A binder at this site had to accommodate nonpolar side chains, acidic groups and polar backbone on one surface, where burying a polar atom without a partner can cancel the benefit of close packing. The target was the 4-vinyl reductase 4VR domain-containing protein of Sporomusa sphaeroides, and the binder was a nanobody. All structures and changes in binding were computed, not measured.

Target sequence: MRQVLREAYGEEQTAALFRRAGQVAGSTFALGRMKLDMGLDAFAAQLQQVFSEEKIGILRLEEFDSATGRFVLTVGEDLGCSGLPVTNEMVCSYDEGFLAGILKEYTGVSYSVKEIDCWANGGRVCRFQGVPGGEGG

Starting nanobody: QVKLQESGGGLVQPGESLTLSCAVSVRGGIVLIMGWYRQAPGKQREMVASISKVYFGTYLDSVKGRFTVSRDNTKNTVKLQMNSLKPEDTAIYYCNAHIRDKYGGEHYWGQGTQVTVSS

This is the structural model for those sequences.
Amino acid sequence: MRQVLREAYGEEQTAALFRRAGQVAGSTFALGRMKLDMGLDAFAAQLQQVFSEEKIGILRLEEFDSATGRFVLTVGEDLGCSGLPVTNEMVCSYDEGFLAGILKEYTGVSYSVKEIDCWANGGRVCRFQGVPGGEGG
Amino acid sequence: QVKLQESGGGLVQPGESLTLSCAVSVRGGIVLIMGWYRQAPGKQREMVASISKVYFGTYLDSVKGRFTVSRDNTKNTVKLQMNSLKPEDTAIYYCNAHIRDKYGGEHYWGQGTQVTVSS
């Protein structure tokens, strides 16, 4: 499906479709699997636990800046930025959407999430930055 | 049911300060965003300040640096500290809350509190 969409719509539109799919999935996940009426530390701990239980990855909250609303998260043992078998950067778009959907349901504010770094630490670990508003940031 | 109760309005002179407070009473549901809107006579209601559940605040450009919004998530209260008040700040100030329950999210409004800055 991803390859067919790429050929029909190009890379940028395909990435946008996967990001939207991720966002719907992340929103559904937060509403169906999480308790959202809690403070940030408890929420991060719950998110980490649910990610582990669902075998999504090892999530850590690295940073939250209340002045800007910015989140920095890491996900270890991430299967290349997606739960889907893919070969390019559109895999990251789904994961970016997924985290954005979760953050929106938790905060009530729309988020733009971008993968900003990945490295090896016994397995792949990727760092994601989330910024409110979704426009340039 | 959801109830929003504002307080702290009044009459002040230019350069003085006021603190508005709003208590949000809700049974069941998550208060995602709280904030303040204002409406001057003959003008449309405008957002003055809002603050998310994680304490991220957003402000109208003309009040940045003079007004500060804050919230207490344990009491579901939001406050607006208004410093260096000007006559153009004269308006009815309304508390607003974006609350999600099991049926979705809704915006709720207080009845408003008058702020008057005399010349």

Residues were numbered sequentially along each chain, without an antibody numbering scheme. Each step altered the parent sequence, the best nanobody up to that point.

## Step 1: R100G

The model suggested that R100G left affinity far lower. In CDR3, Arg100 had packed against the target's helical Glu105, formed a salt bridge with it and hydrogen-bonded to its backbone. Glycine has no side chain to do this, which probably explained why no reliable complex emerged. Arg100 was kept.

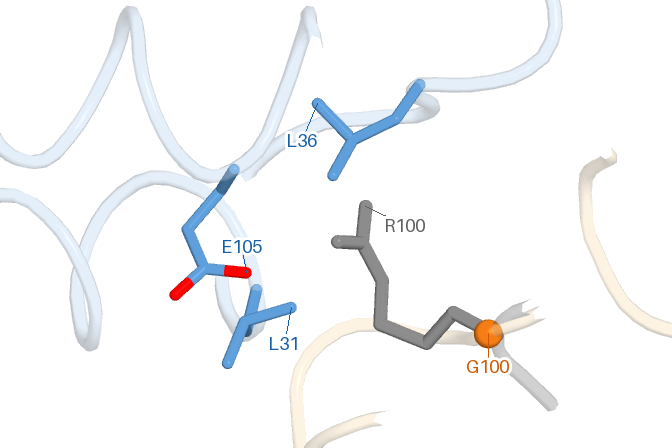
R100G overlaid on the parent's pose near target Leu31, Leu36 and Glu105, with the old side chain gray, the new orange and target residues blue. Here and below, any dashes link polar atoms that lie close in one sampled model; some don't hold up in repeat predictions, and the text doesn't count them.

## Step 2: G104I and G105R

Following G104I and G105R, predicted binding was much worse. Neither CDR3 glycine had touched the target consistently, so lost contacts did not explain the variant's uncertain placement. Replacing adjacent glycines may have restricted the loop, and the pair was discarded.

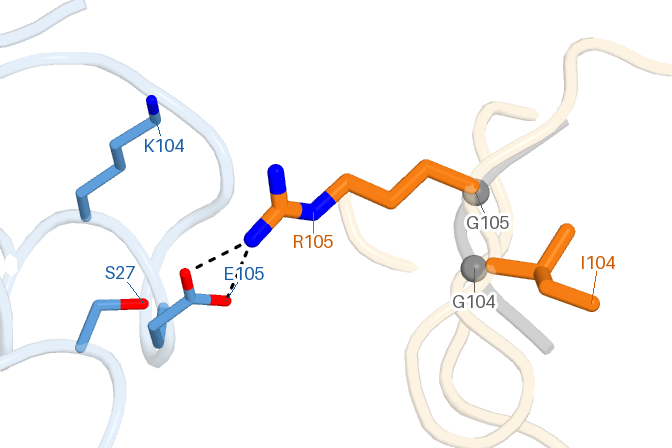
G104I and G105R with target Ser27, Lys104 and Glu105.

## Step 3: L32F and K53L

The binder with L32F and K53L was a far weaker predicted hit, with no dependable orientation. Leu32 in CDR1 had rested on target Gly108, while Lys53 in CDR2 had packed on target Tyr106 and hydrogen-bonded to the backbone of Leu36 and Tyr106. Leucine cannot donate those bonds, and phenylalanine may have been too bulky. Neither substitution was isolated or kept.

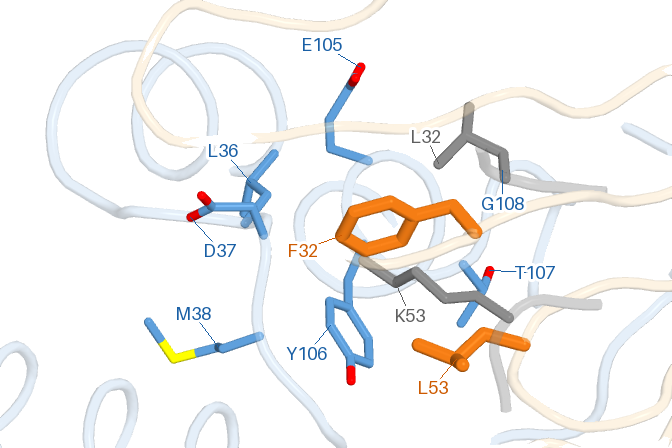
L32F and K53L with target Leu36, Tyr106 and Gly108.

## Step 4: F56V and R100Y

Bearing F56V and R100Y, the nanobody was predicted to bind far less strongly and could not be placed reliably. Phe56 in CDR2 had lain against target Ala67, Thr68, Gly69 and Pro132, a patch that valine would cover less fully. Tyrosine also lacked the charge to pair with target Glu105. Either loss could have been responsible, and the parent stood.

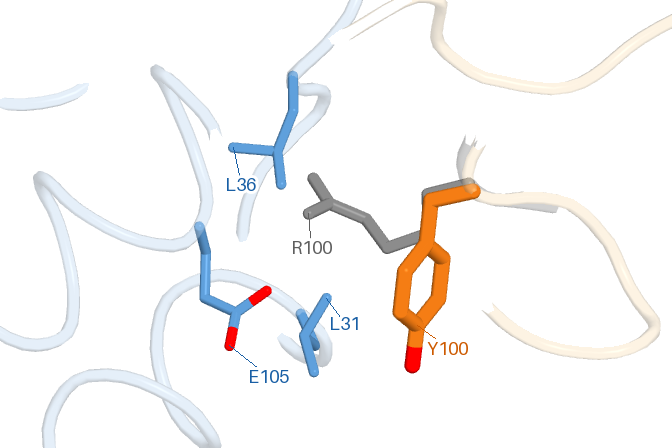
R100Y overlaid on the parent's pose near target Leu31, Leu36 and Glu105.

## Step 5: I30L, K53R and G105R

The set I30L, K53R and G105R outperformed the parent sequence in the prediction. Leu30 in CDR1 preserved the packing on target Leu36 and Asp37. Arg53 kept the lysine's contacts and added a hydrogen bond to the target's Met38 backbone, a salt bridge with Asp37 and packing on Thr107, consistent with guanidinium's ability to donate several bonds at once. The binder's Arg105 formed a salt bridge with target Glu105, although it lay near the like-charged target Lys104. No single substitution could be credited, and all three were carried forward.

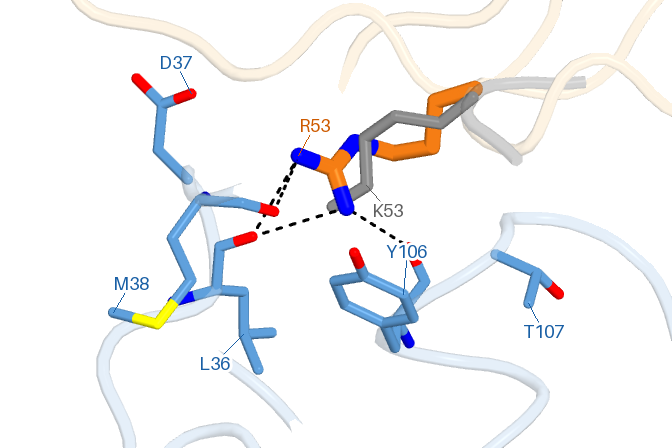
K53R with target Leu36, Asp37, Met38, Tyr106 and Thr107.

## Step 6: L30P, L32Y and F56L

With L30P, L32Y and F56L, the computed interface was much poorer, and its geometry was unresolved. The original side chains had packed on target Leu36 and Asp37, on Gly108, and on the Pro132 patch, respectively. Proline may have distorted CDR1, tyrosine may have crowded it, or leucine may have covered the patch poorly. None was retained.

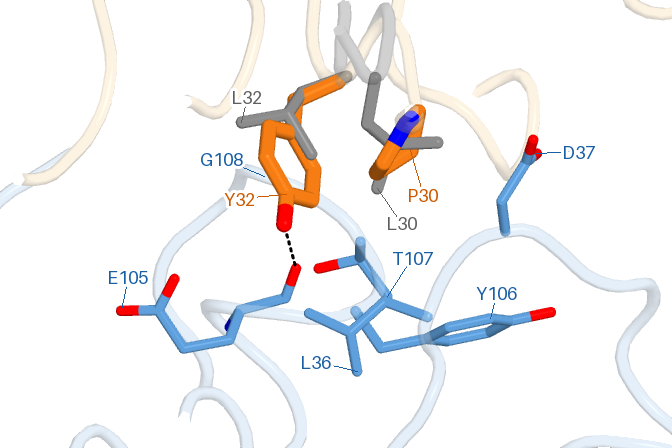
L30P and L32Y with target Leu36, Asp37 and Gly108.

## Step 7: H107D

The model suggested that H107D lowered affinity. Neither residue at this CDR3 position made a persistent target contact, leaving the decline unexplained, although added negative charge may have been unfavorable near an acidic site. The binder kept His107.

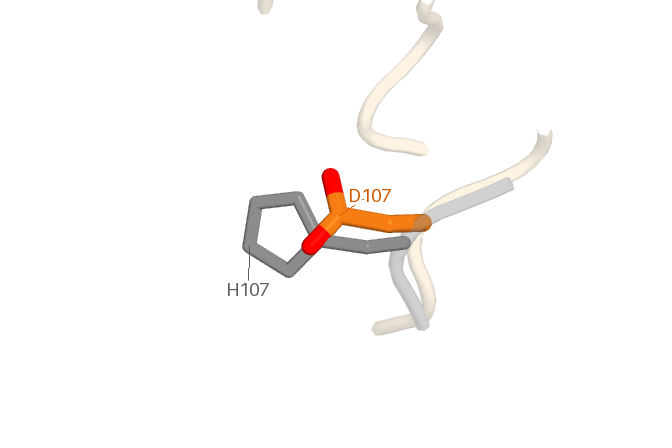
H107D, with no target residue close enough to be drawn.

## Step 8: F56I, R100P and R105K

After F56I, R100P and R105K, the target was expected to be bound far more weakly, and no credible arrangement was found. Isoleucine removed the ring from the Pro132 patch. Proline removed Arg100's bonds to target Glu105 and the packing it had by then acquired on target Leu31. Lysine preserved the charge at binder position 105, but its own effect could not be separated. The set was dropped.

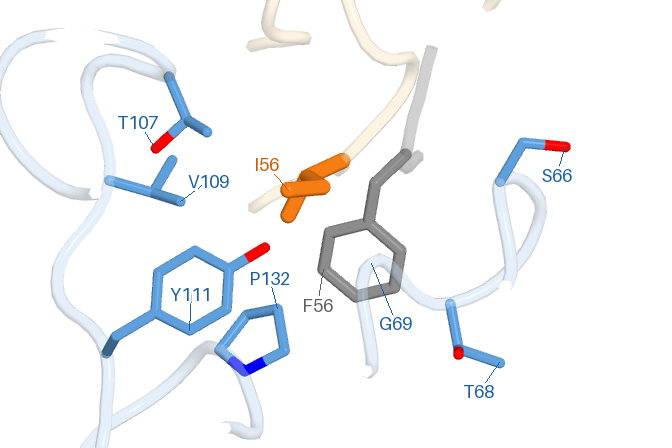
F56I with target Thr68, Gly69, Tyr111 and Pro132.

## Step 9: F56D

F56D alone gave a much weaker predicted hit, without a settled binding mode. It replaced the ring lying on target Ala67, Thr68, Gly69 and Pro132 with a short carboxylate, which would cover little surface and be costly to remove from water. Phe56 stayed.

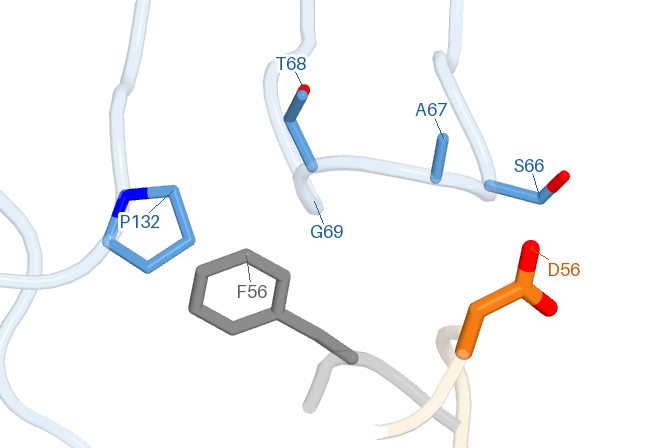
F56D with target Ala67, Thr68, Gly69 and Pro132.

## Step 10: Y55F and R105Y

Carrying Y55F and R105Y, the nanobody bound less strongly in the model. Its CDR2 residue 55 only grazed target Ser66 in either form. Tyr105 offered target Glu105 a hydrogen bond in place of a salt bridge, while packing on target Thr107 passed from Arg53 to Leu32. The lost charge pair was a plausible but unisolated cause, and both substitutions were discarded.

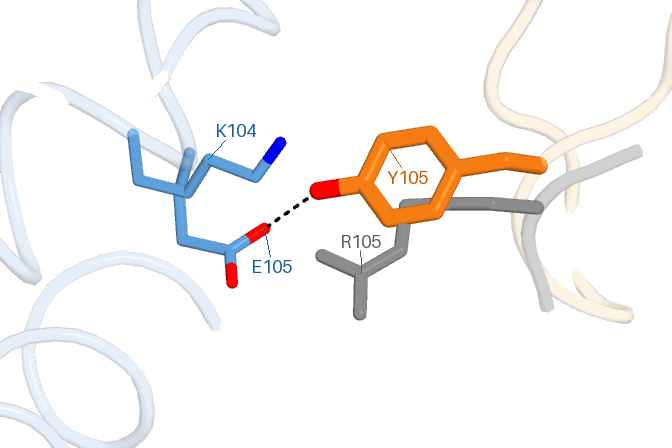
R105Y with target Lys104 and Glu105.

## Step 11: G104I

G104I surpassed the parent sequence in predicted binding. Like the glycine, Ile104 made no lasting target contact. However, the binder's Tyr103 now packed on target Leu31, and Arg105 was no longer close to target Lys104, suggesting a repositioned CDR3. G104I was kept. The same Ile104 and Arg105 pair had fared badly in step 2, so its effect apparently depended on the background, which now included Leu30 and Arg53.

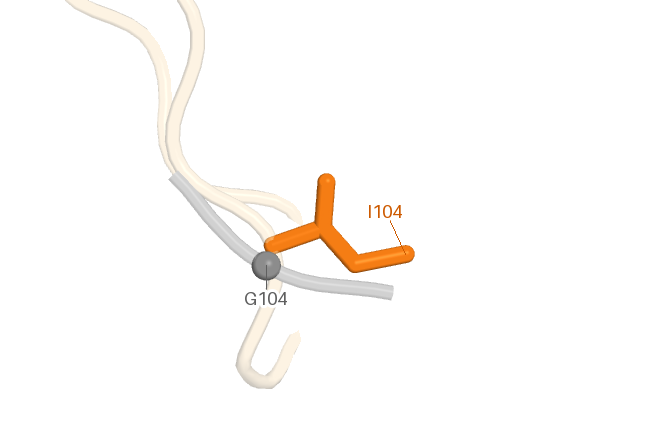
G104I, with no target residue near enough to be shown.

## Step 12: F56Y

With F56Y, the computed interface was better than the parent's. Tyr56 packed on the same target residues, Ala67, Thr68, Gly69 and Pro132. The ring was preserved, but no new contact accounted for the benefit of the hydroxyl. Tyr56 was carried forward.

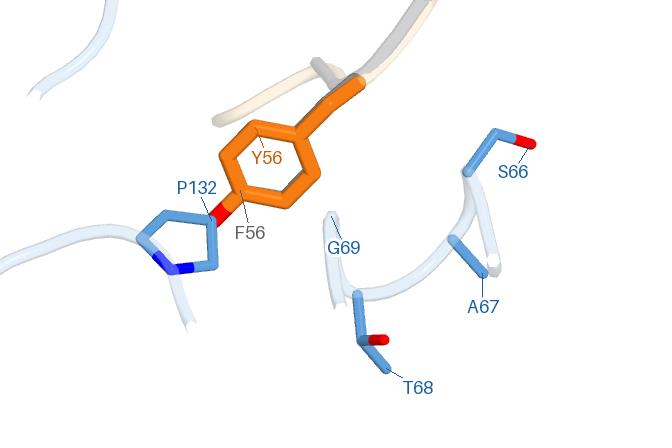
F56Y with target Ala67, Thr68, Gly69 and Pro132.

## Step 13: Y56H

The model indicated that Y56H reduced affinity greatly, leaving no trustworthy complex. Histidine's smaller, more polar ring probably covered the target's Pro132 patch less well than tyrosine's, implying that aromaticity alone was insufficient. Tyr56 was retained.

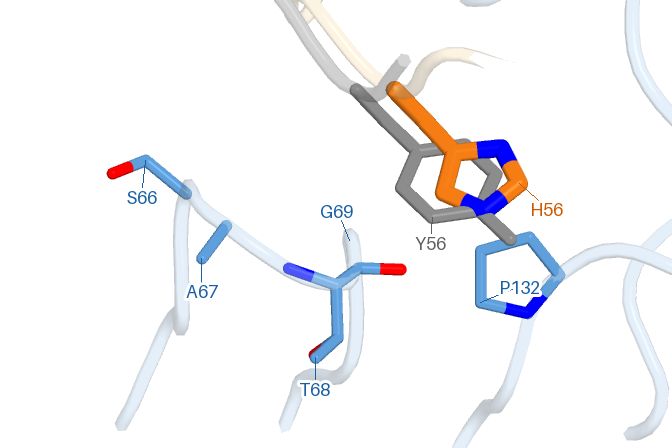
Y56H with target Ala67, Thr68, Gly69 and Pro132.

## Step 14: I33V and Y55H

Following I33V and Y55H, predicted binding improved. In CDR1, Val33 packed on target Gly108, as Ile33 had in the parent, and His55 still only brushed target Ser66. Nearby, the binder's Ser52 gained packing on target Val109, and Arg53 formed a backbone-to-backbone hydrogen bond with target Thr107. Smaller side chains may have let CDR2 settle closer, though their contributions were not separated. Both were kept.

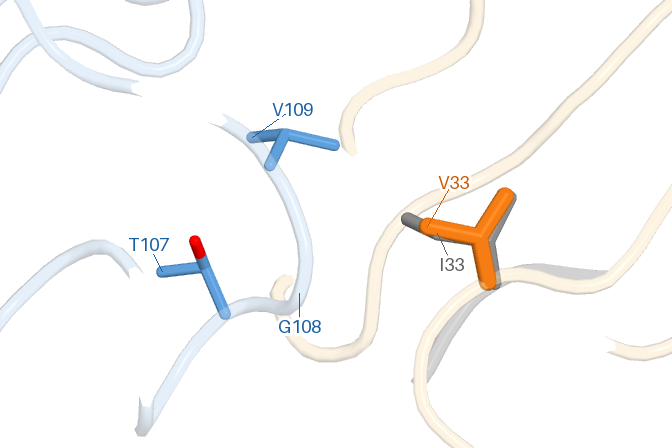
I33V with target Thr107, Gly108 and Val109.

## Step 15: L30N

The L30N variant was a weaker predicted hit than its parent. Leu30 had packed on target Leu36 and Asp37, whereas polar Asn30 scarcely reached them. The two CDR2 contacts gained in step 14 also disappeared, suggesting that nonpolar packing here helped seat the neighboring loop. Leu30 remained.

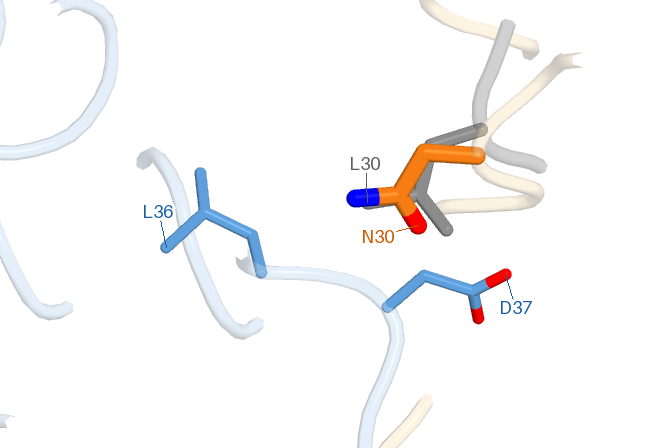
L30N with target Leu36 and Asp37.

## Step 16: R53I and Y56L

With R53I and Y56L, the nanobody was expected to bind far less strongly, and its position was indeterminate. Isoleucine could not reproduce Arg53's side-chain bonds to the target backbone at Leu36, Met38 and Tyr106, and leucine removed the ring from the Pro132 patch. The two losses could not be weighed separately, and neither substitution was adopted.

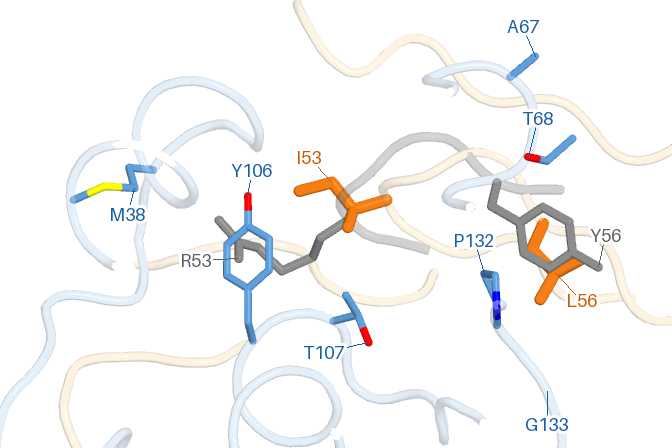
R53I and Y56L with target Met38, Thr68, Tyr106, Thr107 and Pro132.

## Final design and site preferences

The best design came from step 14 and carried I30L, I33V, K53R, Y55H, F56Y, G104I and G105R. Its predicted binding was far better than the starting nanobody's, and its interface was modelled with confidence.

Final nanobody: QVKLQESGGGLVQPGESLTLSCAVSVRGGLVLVMGWYRQAPGKQREMVASISRVHYGTYLDSVKGRFTVSRDNTKNTVKLQMNSLKPEDTAIYYCNAHIRDKYIREHYWGQGTQVTVSS

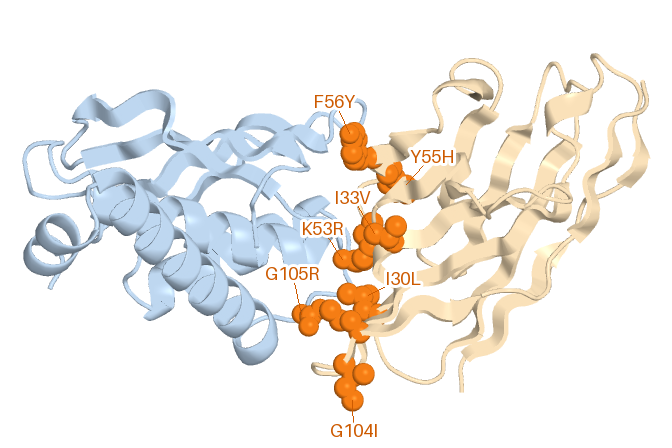
The final complex, with the target pale blue, the binder pale orange and side chains that differ from the start as orange spheres.

The predictions favored arginine at binder position 53, donating hydrogen bonds to the target backbone at Leu36, Met38 and Tyr106; its salt bridge with Asp37 did not persist in the final model. They also favored arginines at binder positions 100 and 105 to pair with target Glu105, and a six-membered aromatic ring at 56, preferably tyrosine, over the Pro132 patch.

Nonpolar binder side chains completed the interface: Leu30 on target Leu36 and Asp37, Leu32 and Val33 on Gly108, the unvaried Val54 on Phe64, Tyr106 and Thr107, and Tyr103 on Leu31. Ile104 appeared to help indirectly, and only in a suitable background.

Single substitutions argued against glycine at binder position 100, aspartate or histidine at 56, asparagine at 30 and aspartate at 107. Aliphatic residues at 53 or 56 and larger rings at 32 also appeared best avoided, although they were tested only alongside other changes.